Client: My target is a polyketide cyclase from Streptosporangiales, possibly just one domain: MAEFEATRGMPAESMVVFGVASDVEIMDRWLPQGLSVHGSGPGTVEADGSLVPGDGRHEGLFRASEDQLRVEWGGRDHPDYSGWLQVADSAAGTSEVTVHISLLDEAQSGGRAEEVRELLDRSLDRLADEVQRRVSDAG

My starting antibody Fv is: VH: EVQLVQSGAEVKKPGESLKISCKGSGYDFTQFNTGWVRQMPGKGLEWMGIIYRDGTTIRYSPSFQGQVTISADKSITTAYLQWSSLKASDTAMYYCARPTYSNPLQYWGQGTLVTVSS VL: DIVMTQTPLSSPVTLGQPASISCRSSQSSGLFGLPLEVSWLQQRPGQPPRLLIYDTKFRESGVPDRFSGSGAGTDFTLKISRVEAEDVGVYYCMQDNHYPFTFGGGTKVEIK

Modelled complex:
Amino acid sequence: MAEFEATRGMPAESMVVFGVASDVEIMDRWLPQGLSVHGSGPGTVEADGSLVPGDGRHEGLFRASEDQLRVEWGGRDHPDYSGWLQVADSAAGTSEVTVHISLLDEAQSGGRAEEVRELLDRSLDRLADEVQRRVSDAG
Amino acid sequence: EVQLVQSGAEVKKPGESLKISCKGSGYDFTQFNTGWVRQMPGKGLEWMGIIYRDGTTIRYSPSFQGQVTISADKSITTAYLQWSSLKASDTAMYYCARPTYSNPLQYWGQGTLVTVSS
Amino acid sequence: DIVMTQTPLSSPVTLGQPASISCRSSQSSGLFGLPLEVSWLQQRPGQPPRLLIYDTKFRESGVPDRFSGSGAGTDFTLKISRVEAEDVGVYYCMQDNHYPFTFGGGTKVEIK
């Protein structure tokens, strides 16, 4: 099992950022380029891509806790992949996001550690973009 | 709202200098890069270069390295594109654009038409 | 530099019919071996460019859902499901994963 973590400051308060990060409808816009996700029902998502084992879509479970500012996910048939996202307050009007992922396929993920870290950093840049879009649309 | 407002059209002669401007408003200018794009008459878009949000780090496309100067003044939220000696081949429309954090060019200025003729 | 090649150069289309624009890159990956992503820009006559699609497939805010993007590797496509009169203009693909950023040569969409 390979584990990866990335952290980025976000240009909005924690509740705004959590609202964006937990929105399954736009989650695909910021998740890593090896992972594509969309909602398939209450508390469930479908995932596919090069970071997901197998050649088909995988149904996964998804939990967002507003009072903890935390999103968690995992494979339905246990854990070919899993992860969490945590939002925390920082300076006034800003926040910080940490993303953590666990991948079971060490031959694929372990040999690509730098690529996975760069994908996570890019994903958090995209999340910041979606936060900016949400703030601009609301204004 | 995010706006990039460019300086007005210019008519110049070869050998003259020129500095055109792009004023950003409706966002924190110090958090975003600013890029420049050329469009020659009847032609496509060409990437010229970018100034990073620090106001000092600049990356030019190789075709434009040494041909123009990109700069910014953060105190008035303005980016600049500058020629020391214009050529007739510099006749074009020039756009500034603000990329997102992940680089897509989200907002564009209205353009500055530069005409260089004898 | 990554070369972006667009086809066709011109796409005359009957109102209400689909249009499809292709963009091919000279390499499949950018910095650190990450997959290329493509933006699509629309330039209506006499106007500045406007971002339509970012990261290959996502519509920018305010872009109608008749526009869709797709692709992977070196092959990227912009589709307009039902061309409207307001869609007349030149469309550019752009890669922004590898410096310097580069544009395709443009595809003119016009009504027959």

Where does it sit?

Consultant: On a largely helical, highly charged surface. Numbering each chain sequentially, heavy-chain CDR3 meets target Asp129, light-chain CDR1 lies against target Glu118 and Leu119, and acidic residues in light-chain CDR2 pair with target Arg126 and Arg133. All structures and outcomes here are computed predictions, not assay results.

Client: Heavy-chain Y101F binds about as well as the start. True or false?

Consultant: False; it is predicted to bind worse. Tyr101 rests against target Ala128 and Asp129, with a backbone hydrogen bond to the latter. The swap removes only a hydroxyl, but no reliable pose emerges to explain the loss. The start remains the current lead.

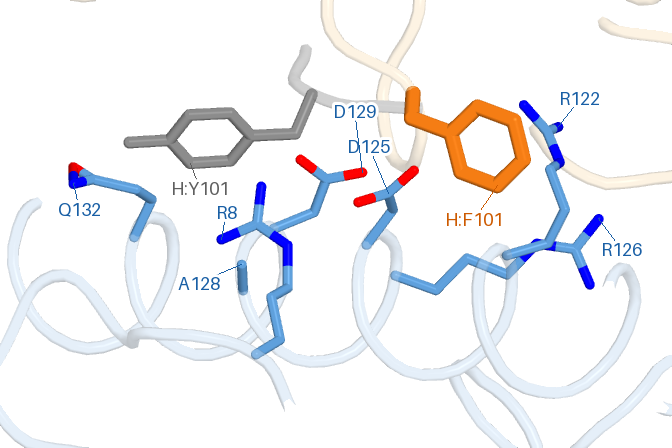
Heavy-chain Y101F overlaid on the earlier pose near target Ala128 and Asp129, with the old side chain gray, the new orange and target residues blue. These views use one predicted model apiece and draw its polar contacts as dashes; the text follows the consensus of the predictions, so the two can differ.

Client: Does heavy-chain Y101G+S102T help or hurt?

Consultant: It hurts predicted binding badly, and the pose is uncertain. Glycine removes the ring, while threonine adds a methyl where Ser102 hydrogen-bonds to target Asp129 through both backbone and side chain. Either could be responsible.

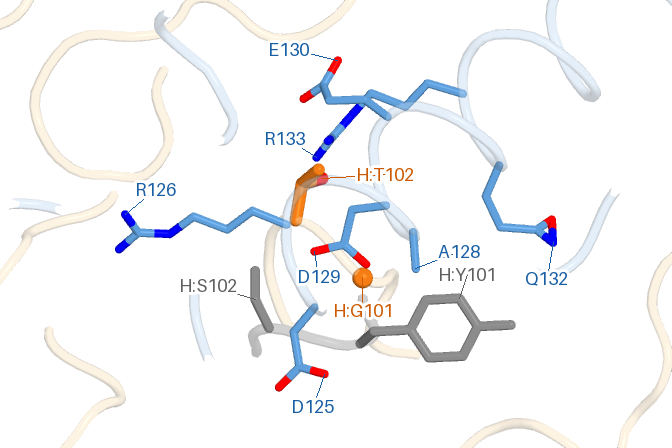
Heavy-chain Y101G+S102T overlaid on the earlier pose near target Ala128 and Asp129.

Client: Does light-chain G30K+G33D leave binding intact?

Consultant: Yes, and predicted binding improves, making this the current lead. Neither glycine has a steady contact, nor does Asp33, and Lys30 only grazes target Glu115. Their neighbours shift: light-chain Leu31 gains target Glu115 and Glu118, and light-chain Phe32 trades Glu118 for target Arg112, while light-chain Leu34 and Pro35 lose contacts. Replacing flexible glycines may reshape the loop.

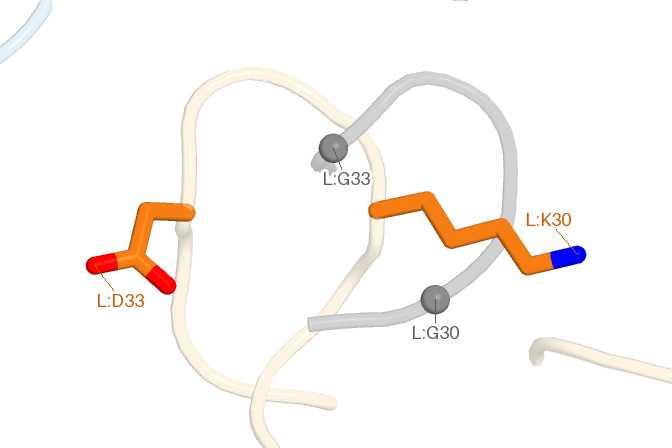
Light-chain G30K+G33D, with the old binder overlaid on the new pose and no target residue close enough to draw.

Client: Does heavy-chain S102R raise, lower or preserve binding?

Consultant: It lowers predicted binding sharply. Ser102 fits against target Asp125 and Arg126 while bonding to Asp129. Arginine yields no dependable pose; despite the nearby acids, it is probably too large.

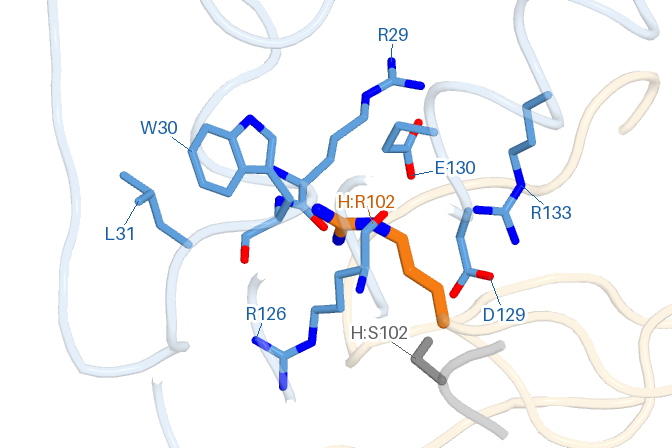
Heavy-chain S102R overlaid on the earlier pose near target Arg126, Asp129 and Glu130.

Client: Before I order light-chain Y54W+D96Q, does it hurt binding?

Consultant: Yes, predicted binding suffers greatly. Tryptophan lacks the Tyr54 hydroxyl that bonds to target Glu130, and glutamine lacks the charge that pairs Asp96 with target Arg122. The pose is unresolved, and the two effects cannot be separated.

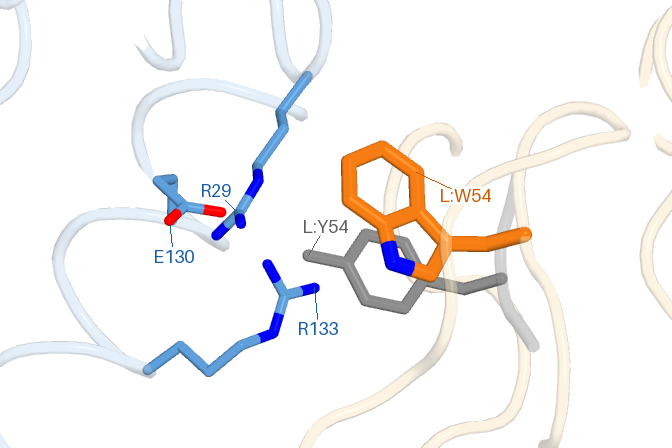
Light-chain Y54W beside target Arg29, Glu130 and Arg133.

Client: Heavy-chain Y101F + light-chain F32L binds about as well as the current lead. True or false?

Consultant: False; it is predicted to bind better and becomes the current lead. Phe101 keeps target Ala128 and Asp129 but sheds Arg8, Pro11 and Asp125. The smaller Leu32 gives up target Leu51 and Val116 and adds a backbone hydrogen bond to Glu115, while light-chain Asp33 gains a salt bridge to target Arg112. Since Y101F alone fares worse, leucine may be the helpful swap, but the background differs too.

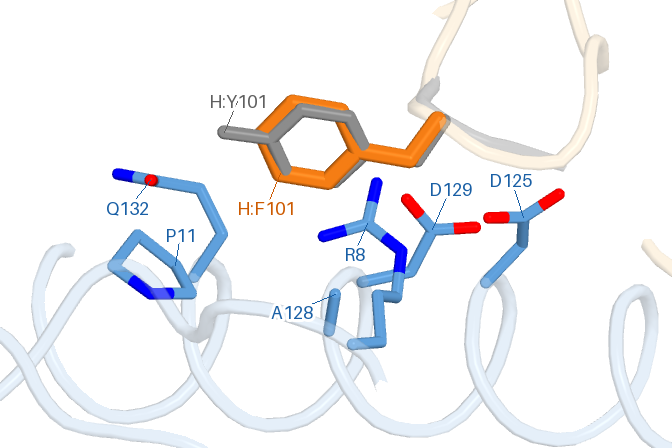
Heavy-chain Y101F beside target Arg8, Pro11, Ala128 and Asp129.

Client: Does heavy-chain T100Y + light-chain K30N help or hurt?

Consultant: It hurts severely in the prediction. Thr100 hydrogen-bonds to target Asp129, whereas Lys30 merely brushes target Arg112 and Glu115. That suggests tyrosine is the problem, though there is no trustworthy pose to check.

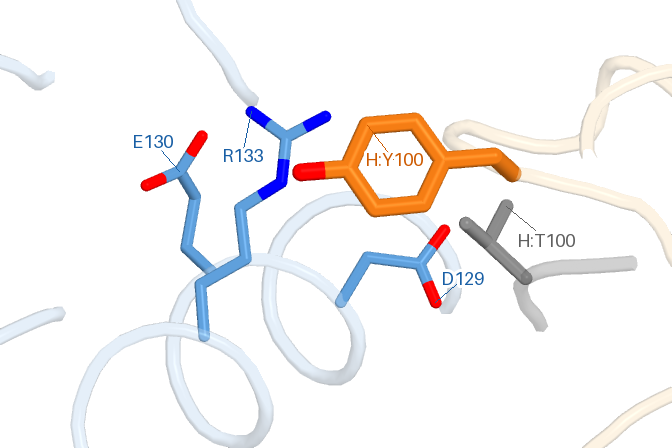
Heavy-chain T100Y beside target Asp129, Glu130 and Arg133.

Client: Does light-chain D33F+Y54K leave binding intact?

Consultant: No, computed binding is greatly impaired, with no settled pose. Phenylalanine cannot keep Asp33's salt bridge to target Arg112. Tyr54 bonds to target Arg29 and Glu130 and leans on Arg133, so a lysine there may be repelled by the arginines.

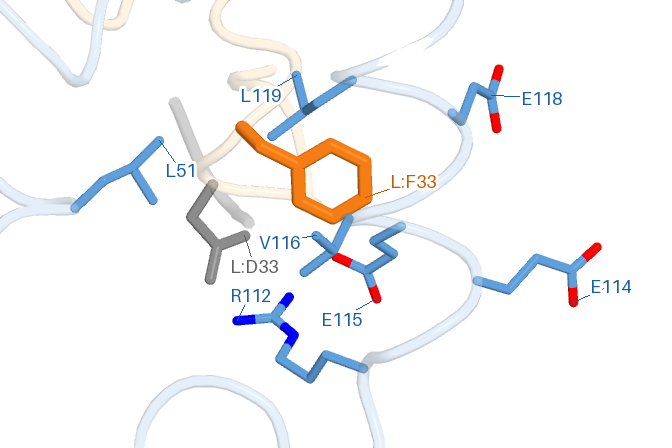
Light-chain D33F overlaid on the earlier pose near target Arg112 and Glu115.

Client: Does heavy-chain T100R + light-chain S61L raise, lower or preserve binding?

Consultant: It preserves predicted binding, so the current lead stays. Arg100 replaces threonine's hydrogen bond with salt bridges to target Asp129 and Glu130, but light-chain Tyr54 loses target Glu130 and Arg133, perhaps cancelling the gain. Leu61, like the serine, only skims the target.

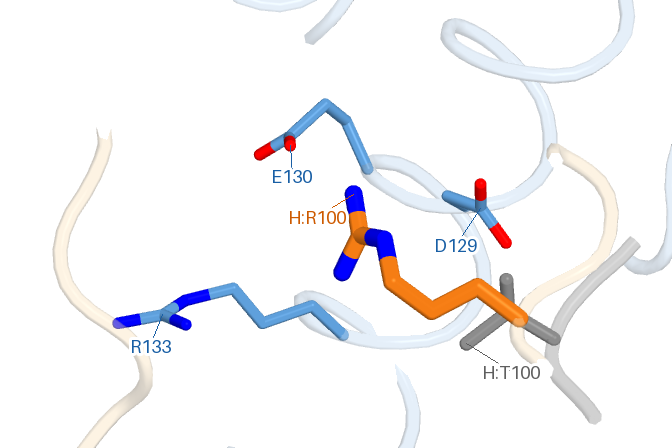
Heavy-chain T100R beside target Asp129, Glu130 and Arg133.

Client: Before I order light-chain L32Y+L36R, does it hurt binding?

Consultant: Yes, a large loss is predicted. Leu32 nestles among target Arg112, Glu115 and Leu119, while Leu36 hardly reaches target Gln33. Extra bulk or charge might disturb the loop, but the design cannot be placed reliably.

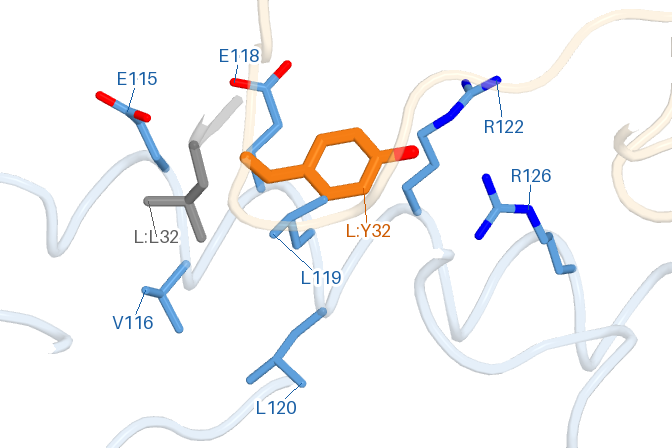
Light-chain L32Y overlaid on the earlier pose near target Glu115 and Leu119.

Client: Heavy-chain S102Q + light-chain L32K roughly matches the current lead. True or false?

Consultant: False; predicted binding is far worse, and the pose is unclear. Glutamine may not fit where Ser102 bonds to target Arg122 and Asp129, and lysine puts a positive charge where Leu32 meets target Arg112 and Leu119.

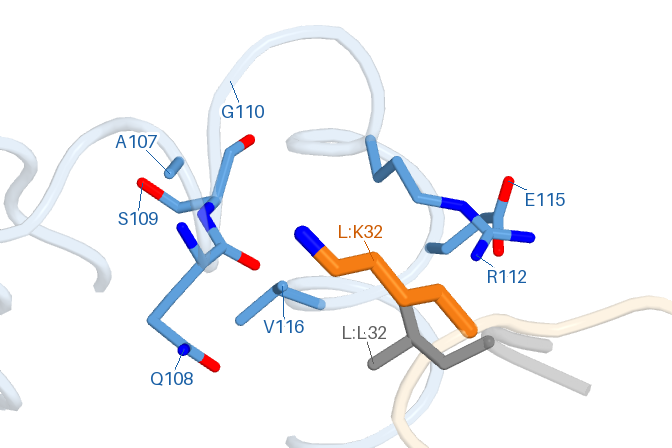
Light-chain L32K overlaid on the earlier pose near target Arg112 and Glu115.

Client: Does light-chain L34I help or hurt?

Consultant: It hurts predicted binding. Isoleucine keeps target Leu119 and adds Gln33, yet light-chain Leu32 loses its backbone bond to target Glu115, and light-chain Asp33 and Glu37 lose salt bridges. Branching nearer the backbone may distort the loop.

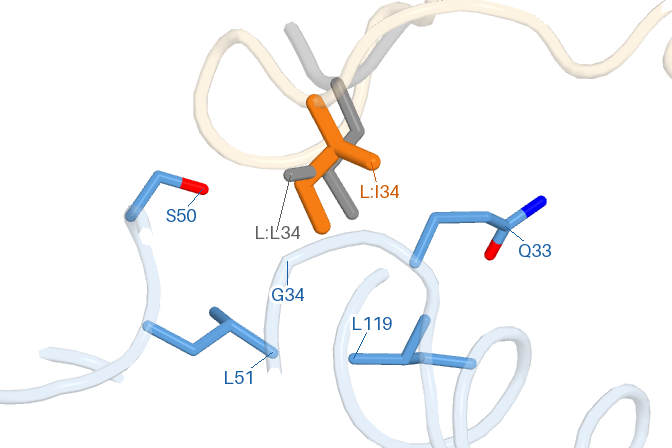
Light-chain L34I beside target Gln33, Leu51 and Leu119.

Client: Does heavy-chain P104Q leave binding intact?

Consultant: Yes, and it improves predicted binding, becoming the current lead. Proline has no stable contact, and glutamine only brushes target Asp129 and Arg133. Heavy-chain Ser102 trades packing for a hydrogen bond to target Arg126's backbone, and light-chain Leu31 and Ser61 gain contacts, although heavy-chain Thr100 loses its hydrogen bond. Removing the rigid proline may let the loop settle better.

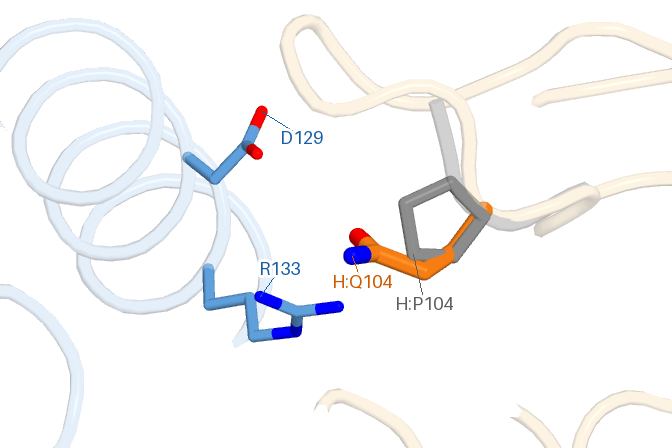
Heavy-chain P104Q beside target Asp129 and Arg133.

Client: Does light-chain L31I+D55N raise, lower or preserve binding?

Consultant: It preserves computed binding and is not kept. Ile31 loses target Glu118 and Arg122, and Asn55 exchanges a salt bridge with target Arg126 for a bond to target Arg29's backbone. Light-chain Glu37 picks up Arg126, possibly compensating.

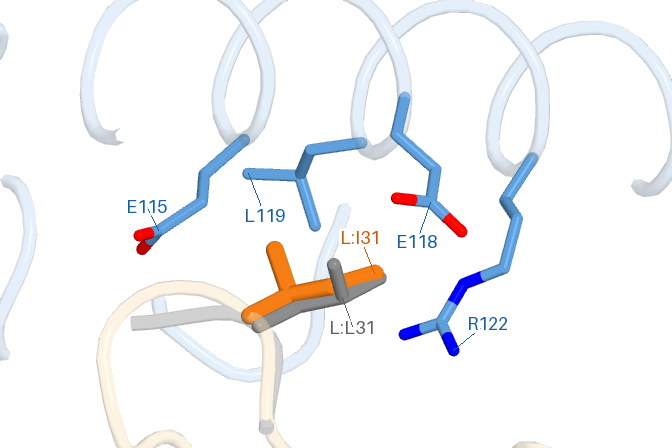
Light-chain L31I beside target Glu115, Glu118, Leu119 and Arg122.

Client: Before I order heavy-chain T100Y+F101H, does it hurt binding?

Consultant: Yes, predicted binding suffers heavily. Both positions still touch target Asp129, and Tyr100 adds target Arg133. Heavy-chain Ser102 and light-chain Ser61 lose bonds to target Arg126 and Asp137 respectively, but the contacts hardly explain so large a drop.

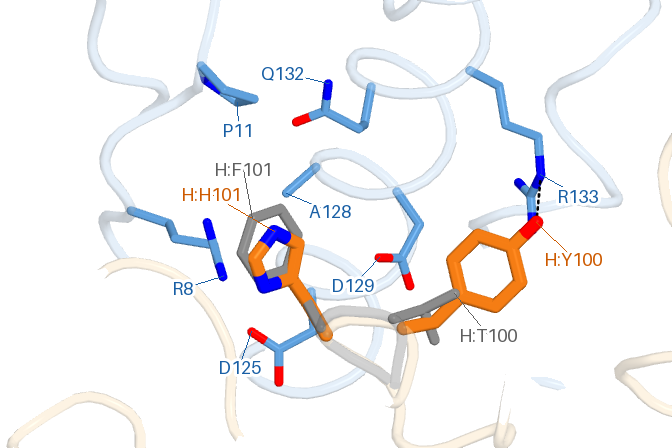
Heavy-chain T100Y+F101H beside target Ala128, Asp129 and Arg133.

Client: Light-chain D33A and the current lead bind about equally. True or false?

Consultant: True in the prediction, and the current lead stays. Alanine gives up the salt bridge to target Arg112, suggesting that this pairing contributes little.

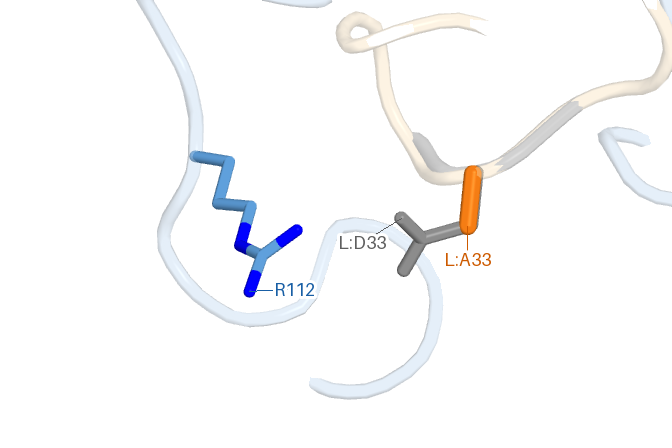
Light-chain D33A beside target Arg112.

Client: Does light-chain L34W help or hurt?

Consultant: It hurts predicted binding greatly. Tryptophan keeps target Gln33 and Leu119 and adds Pro32 and Leu51, but light-chain Leu31, Leu32 and Asp33 all lose contacts, including the backbone bond to target Glu115. Its bulk probably displaces the loop.

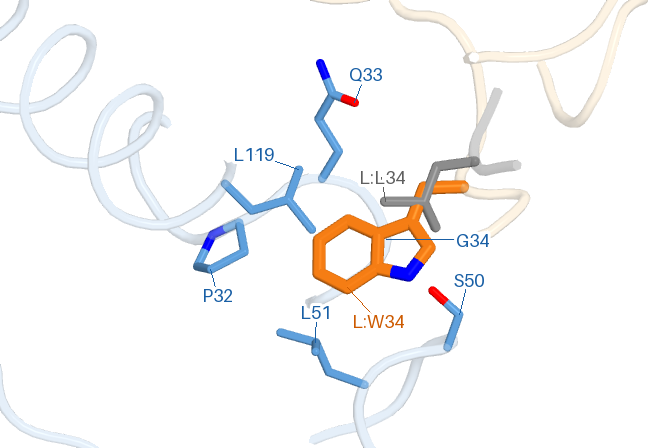
Light-chain L34W beside target Pro32, Gln33, Leu51 and Leu119.

Client: Which design ranks best overall?

Consultant: Heavy-chain Y101F+P104Q with light-chain G30K+F32L+G33D, which has a confident pose and is predicted to bind far better than the start: VH: EVQLVQSGAEVKKPGESLKISCKGSGYDFTQFNTGWVRQMPGKGLEWMGIIYRDGTTIRYSPSFQGQVTISADKSITTAYLQWSSLKASDTAMYYCARPTFSNQLQYWGQGTLVTVSS VL: DIVMTQTPLSSPVTLGQPASISCRSSQSSKLLDLPLEVSWLQQRPGQPPRLLIYDTKFRESGVPDRFSGSGAGTDFTLKISRVEAEDVGVYYCMQDNHYPFTFGGGTKVEIK

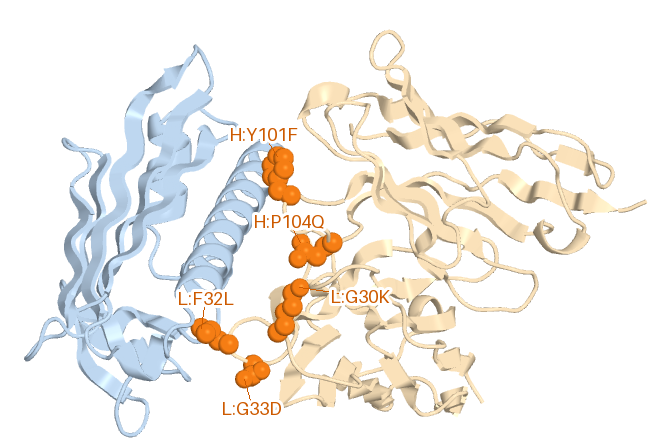
The whole final complex, with the target pale blue, the binder pale orange and side chains that differ from the start as orange spheres.

Client: So what does this target want from a binder?

Consultant: On the heavy chain, the predictions favor a grip on target Asp129, with Phe101 for packing, a small hydrogen-bonding Ser102, and glutamine over proline at 104. On the light chain, they favor leucines at 31, 32 and 34 around target Leu119, Tyr54 against target Glu130 and Arg133, and an acidic partner for target Arg126. The charge at light-chain 33 looks optional.

They argue against enlarging heavy-chain Ser102 or replacing light-chain Leu34 with isoleucine or tryptophan. Tyrosine at heavy-chain 100 and replacements for light-chain Tyr54 also look risky, though that evidence comes only from paired swaps. Avoid gaining contacts at one position at its neighbours' expense.